User: The target is a DZIP3-like HEPN domain-containing protein from Malacalcyonacea, a group of soft corals. Its site spans several helices and nearby loops, mixing charged and nonpolar side chains. The binder is a 90-residue minibinder.

Target sequence: MASSVLEGSEEKIYGFKLMRLIVDGGTEVLRNVFLTIHPGNLHAVLSTHHPTLYSLFKTKKIITQPQWDKLYPSPPTIPNIQEFDITLLVILLRNICGLSPPSTGWNAMPGSTDNSRQANIVRIKLFRNNFFGHVPGTNVSRLDFEVHWVEVGSTLRSLGINQVEIDRLKAEQCGEEEVDREKRME

Starting binder: MSKDAKLTQKEAEKIVDDFLKENGVKGWPDDLSDEQKDELLKKLVAAAGGDPNADLSNASVEEFIFLMNSAGADMDYDDMEKLWYSLQPR

Co-folded model of the target and the binder:
């Protein structure tokens, strides 16, 4: 009886840790890849690429109005890359960073031997989609957690995240307040 | 039988289309008012099996998708993300 309660709570912690690795880690590395390609002046880069991004917004309808407002806020507000999520960062990386798609394209899981930057960008997006886009339980078994942690961690390291940071997230004690935030969303 | 009904993409599209027709909305999503966006979002949450009165005002798209899938949605991430962003207030 007590063992079952502890396992259920532990599996929720595994799910939460995996979510944090994918979302927080994924967002961080994608921001860093973008800033490595376009150092220093986000406003200038976005201004240079305005025709491309405007076409994605008005013609192709890939960029939504809220995403557009993050790219081109009303003055005096300037764009802030810390507000860009994985979806917006991937749109920018695909369209204004000079990256070729993987041989499998931008929307399919790359082959296991493709360790290119663009392949790992696609992996981050698909890890998020797979974790959140199916039967997403807060309950992740220990075995599934270990397998997915290695897979996601390897992708993040390939894009430049520090292994010490990955290890810290794995060892971090999840507080009741973080779990309660998820419950409040229900 | 905890999830008797699942909200699929096709069912979500029907809910959206019915809402647009009932309210005389021609241009998705730009012609929806903020009140209509909120009303439609609540209908989609309820259709998934969730609480339509849940406070989503500070939610990320990931938190919304997690809520919907936990409640009973069976939709791809990209489809739910598009719904979320389409229904955000200006």

Reply: The binder meets this site with helices 3 and 4. All structures and binding effects discussed here are predicted rather than measured. Each round is compared with the parent sequence, meaning the best design so far.

User: Binder E63 on helix 3 touches target M185 and forms a salt bridge with R181, while binder E81 on helix 4 hydrogen-bonds to target T87 and pairs with R128. Is E63D+E81D expected to keep, gain or lose binding?

Reply: It is likely to lose binding, and no reliable pose emerges. Aspartate keeps the charge but is one carbon shorter, so it may fall short of those partners. Either swap could be responsible.

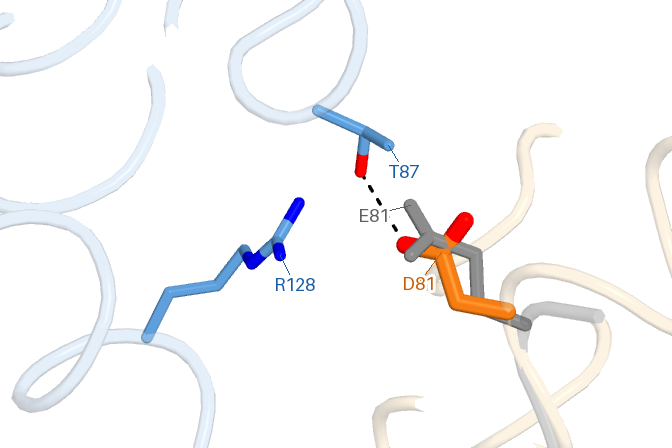
Binder E81D beside target T87 and R128, with the old side chain gray, the new one orange and target residues blue. Dashes in these pictures mark polar contacts in a single prediction; a bond that most other predictions lack is treated as absent in the text.

User: Binder D51, in a loop, has no steady contact, and binder F66 on helix 3 rests on target P136, G137 and T138. Claim: D51K+F66S binds better. Agree or disagree?

Reply: Disagree; it is predicted to bind worse, with uncertain placement. A small polar serine probably cannot cover that target loop as the ring does, though the charge reversal may contribute.

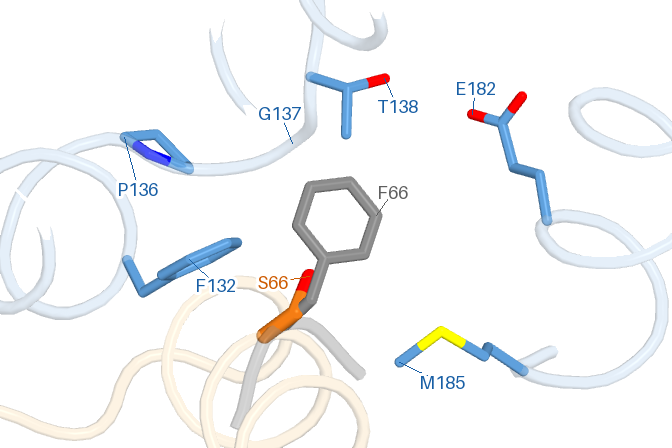
Binder F66S near target F132, P136, G137 and T138.

User: Binder N69 on helix 3 hydrogen-bonds to the backbone of target F132. What is the expected outcome of N69R?

Reply: Probably diminished binding. The model settles on no clear arrangement, but a long, charged arginine plausibly fits poorly where a compact amide meets the target backbone.

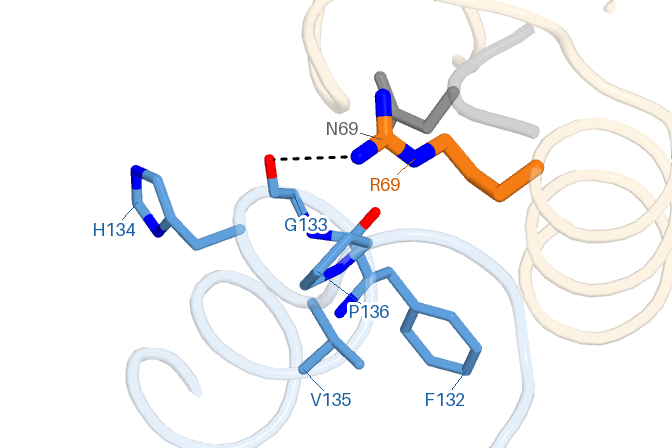
Binder N69R alongside target F132, G133 and H134.

User: Besides engaging target T87 and R128, binder E81 lies near the like-charged target D85. Say whether E81N raises binding.

Reply: It doesn't; it lowers predicted binding and leaves the pose in doubt. Any relief from repulsion seems outweighed by giving up glutamate's reach and charge.

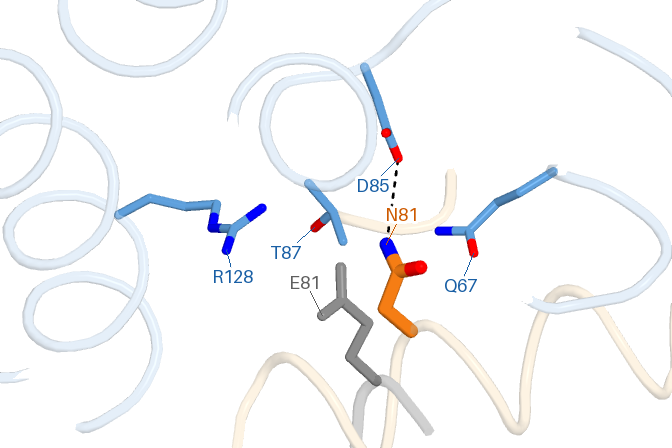
Binder E81N among target Q67, D85, T87 and R128.

User: Binder W28, in a loop, has no steady target partner, while binder Y77 on helix 4 lies against target R128, N129 and F132. Would W28S+Y77F keep, gain or lose binding?

Reply: It is predicted to gain binding and becomes the parent sequence. Binder F77 keeps the same neighbors, but the pose shifts: binder E62 gains a salt bridge to target R128, binder F66 reaches target M19, and binder E81 moves away from target D85. Dropping the hydroxyl may let the ring settle better, although this round cannot separate the swaps.

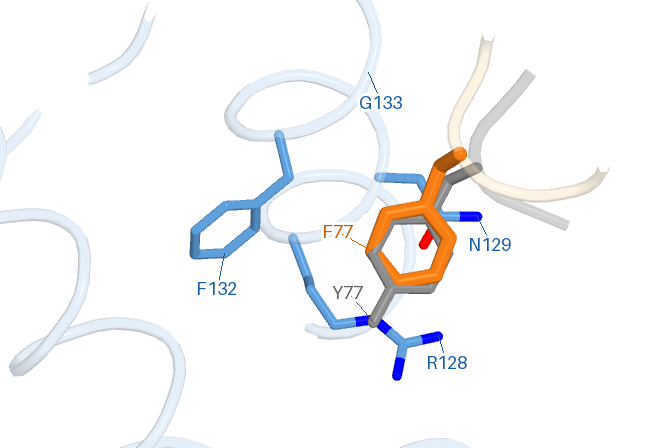
Binder Y77F against target R128, N129 and F132.

User: Binder E62 on helix 3 now touches target V23, R128 and F132, and binder loop residue D76 grazes target G133 and H134. Claim: E62W+D76L is the better binder. Agree or disagree?

Reply: Disagree; modelled binding is worse, without a dependable pose. Tryptophan may be too bulky here, or leucine may suit the loop poorly.

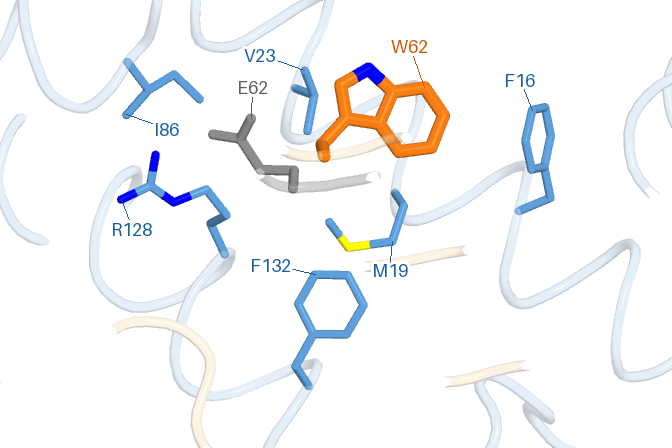
Binder E62W near target M19, V23, R128 and F132.

User: Binder S70 on helix 3 sits against target T138. What outcome is expected from S70Y?

Reply: Probably unchanged binding, so the parent sequence stays. The tyrosine only brushes target K12, P136 and E186, suggesting that its ring finds little to nestle into.

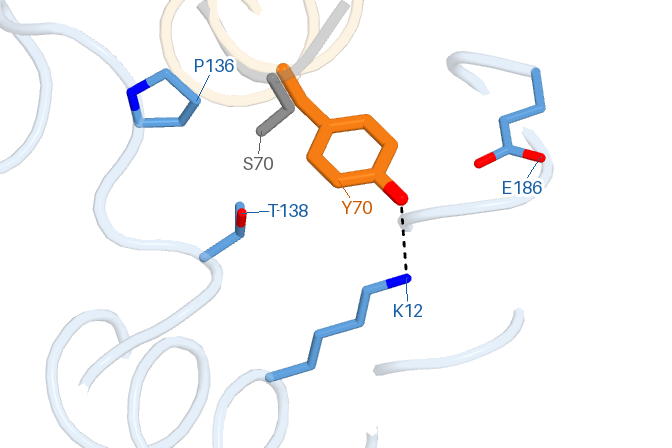
Binder S70Y with target K12, P136, T138 and E186.

User: Binder E62 still pairs with target R128 and touches V23 and F132. Say whether E62Y raises binding.

Reply: It does in the prediction, and the swap is carried forward. Binder Y62 lies against target R128 and F132. The pose shifts, giving binder D78 a salt bridge to target K125 while returning binder E81 near target D85. An aromatic ring can lie along both arginine and phenylalanine, which, with the new bridge, may more than repay the lost one.

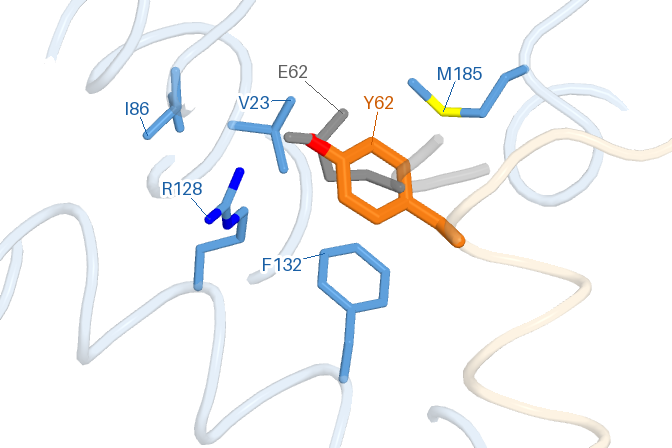
Binder E62Y beside target V23, R128 and F132.

User: Binder E63 now rests on target R184, and binder D78 on helix 4 pairs with target K125. Should E63K+D78Q keep, gain or lose binding?

Reply: It is predicted to lose a great deal, and its placement is unclear. Glutamine cannot make the salt bridge, and lysine brings positive charge near a target arginine, so both swaps may hurt.

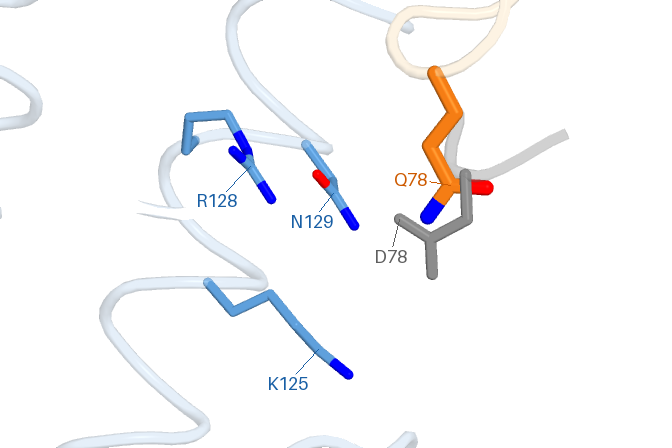
Binder D78Q near target K125, R128 and N129.

User: Consider binder E63 alone, with its contact to target R184. Claim: E63Q binds better than the parent sequence. Agree or disagree?

Reply: Disagree; computed binding is about equal, and the swap is not kept. Glutamine touches target M185 and E186 and hydrogen-bonds to the M185 backbone. Negative charge appears dispensable here.

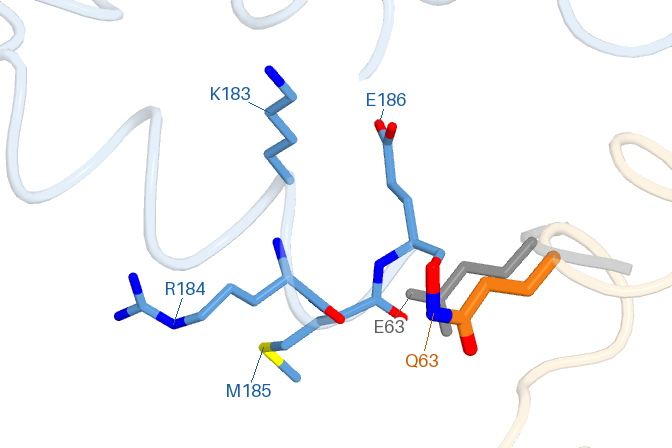
Binder E63Q beside target K183, R184, M185 and E186.

User: Binder loop residue N53 makes no lasting contact, while binder Y62 leans on target R128 and F132. What is the expected outcome of N53D+Y62E?

Reply: Probably diminished binding. Binder D53 finds no partner, and binder E62 touches target V23 and regains its bridge to R128. However, it leaves target F132, and the shifted pose breaks the bridge from binder D78 to target K125. This fits the earlier preference for tyrosine.

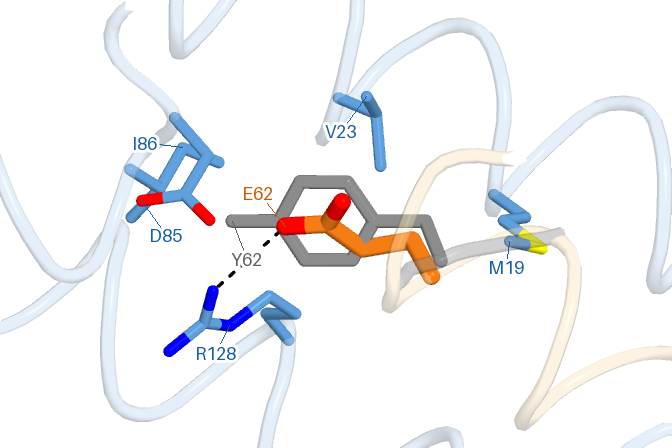
Binder Y62E near target V23 and R128, with the old binder laid onto the new pose.

User: Binder E81 hydrogen-bonds to target T87, and its helix neighbor K82 skims target K61, I62 and T64. Say whether E81F+K82A raises binding.

Reply: It doesn't; predicted binding falls sharply, with no trustworthy pose. Phenylalanine cannot supply that hydrogen bond, a plausible cause given the other losses at binder position 81, though K82A may share the blame.

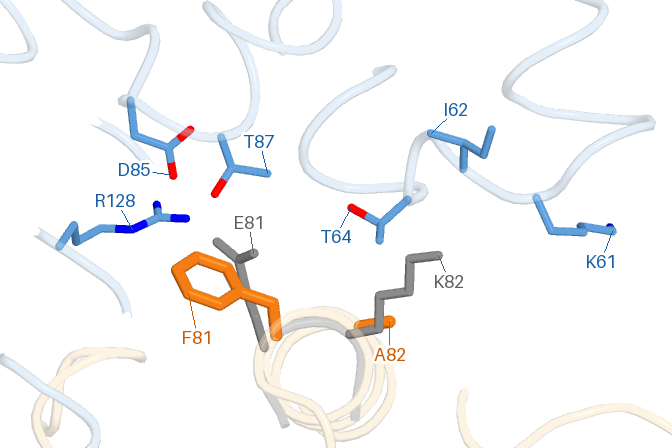
Binder E81F+K82A laid onto the earlier design's pose, near target K61, T64, D85 and T87.

User: Binder E63 contacts target R184, and binder F66 now contacts target G137. Is E63D+F66Y expected to keep, gain or lose binding?

Reply: It is likely to keep it, so the parent sequence stands. Binder D63 lightly touches target K183, R184 and M185, binder Y66 rests on target P136 and T138, and binder R90 gains a hydrogen bond to target Q65. These conservative swaps seem to trade contacts evenly.

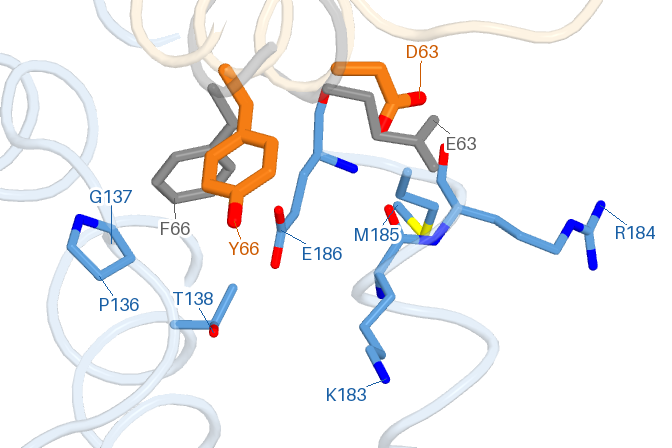
Binder E63D+F66Y with target P136, T138, R184 and M185.

User: Binder F66 therefore remains against target G137. Claim: F66I makes a better binder. Agree or disagree?

Reply: Agree, it is predicted to bind better, and it joins the parent sequence. Isoleucine meets target F132 instead. Its compact, branched side chain probably adds to the nonpolar cluster around that ring.

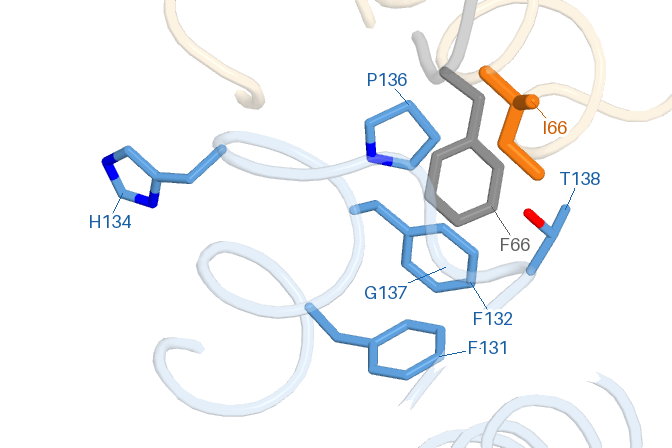
Binder F66I near target F132, G137 and T138.

User: On helix 4, binder K82 now hydrogen-bonds to the backbone of target K61, and binder S86 has no steady partner. What is expected of K82W+S86E?

Reply: Probably improved binding, and both swaps are kept. Binder W82 retains the backbone bond and adds packing against target T64, while binder E86 grazes target T64 and Q65. Binder R90 loses a salt bridge to target D69. Tryptophan's broad ring may explain the gain, but neither swap is tested alone.

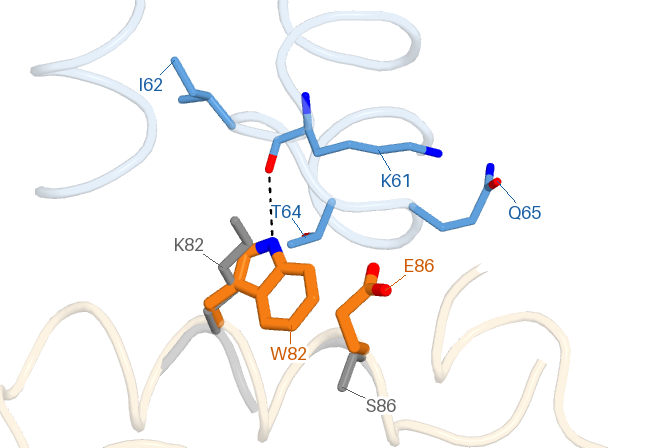
Binder K82W+S86E beside target K61, I62, T64 and Q65.

User: Binder D78 forms a salt bridge with target K125 and a hydrogen bond with target N129. Say whether D78S raises binding.

Reply: It doesn't; it lowers modelled binding. Serine only just reaches target N129, and is presumably too short and too neutral to replace either interaction.

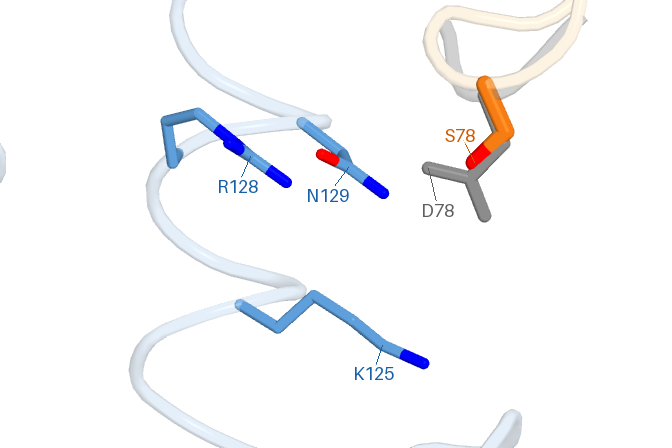
Binder D78S with target K125, R128 and N129.

User: Binder Y62 touches target V23, R128 and F132, and binder F77 touches target R128, N129 and F132. Would Y62E+F77Y keep, gain or lose binding?

Reply: It is expected to lose binding by a wide margin. Binder E62 retains only target F132, so lost packing is a likely cause. Binder Y77 keeps the same partners, so the contacts do not explain any cost of its hydroxyl.

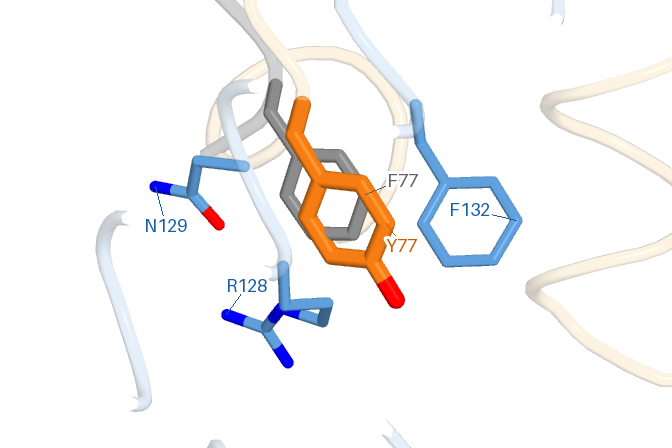
Binder F77Y against target R128, N129 and F132.

User: Which design is best overall?

Reply: The one carrying W28S+E62Y+F66I+Y77F+K82W+S86E. It is predicted to bind far better than the start, with a confidently modelled interface.

Final binder: MSKDAKLTQKEAEKIVDDFLKENGVKGSPDDLSDEQKDELLKKLVAAAGGDPNADLSNASVYEFIILMNSAGADMDFDDMEWLWYELQPR

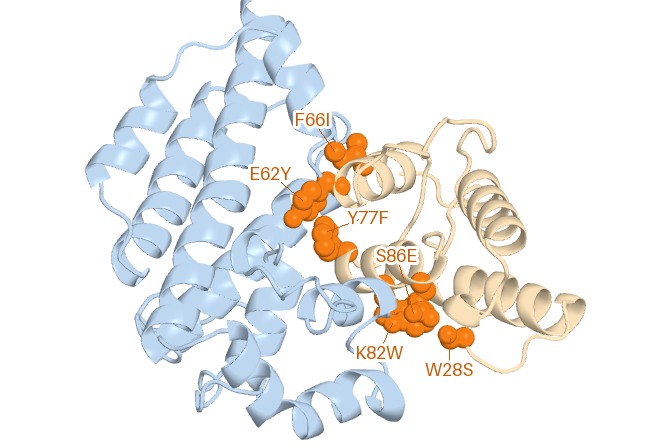
The whole final complex, with the target pale blue, the binder pale orange and side chains that differ from the start as orange spheres.

User: What does this target want from a binder?

Reply: The predictions favor nonpolar packing around target F132, supplied by binder Y62, I65, I66 and F77, with both rings also lying against target R128. Around that cluster they favor polar groups of suitable length: binder N69 for the target F132 backbone, binder D78 for target K125 and N129, and binder E81 for target T87. Further along helix 4, large rings that also donate hydrogen bonds appear to fit: binder W82 and Y85 both cover target T64, bonding to the target K61 backbone and target D85 respectively.

Binder positions 63 and 70 look more tolerant. The predictions argue against arginine at binder position 69, a return to glutamate at 62, and replacing the acids at 78 or 81. Tryptophan at 62, lysine at 63 and serine at 66 also look unfavorable, though that evidence comes only from paired swaps.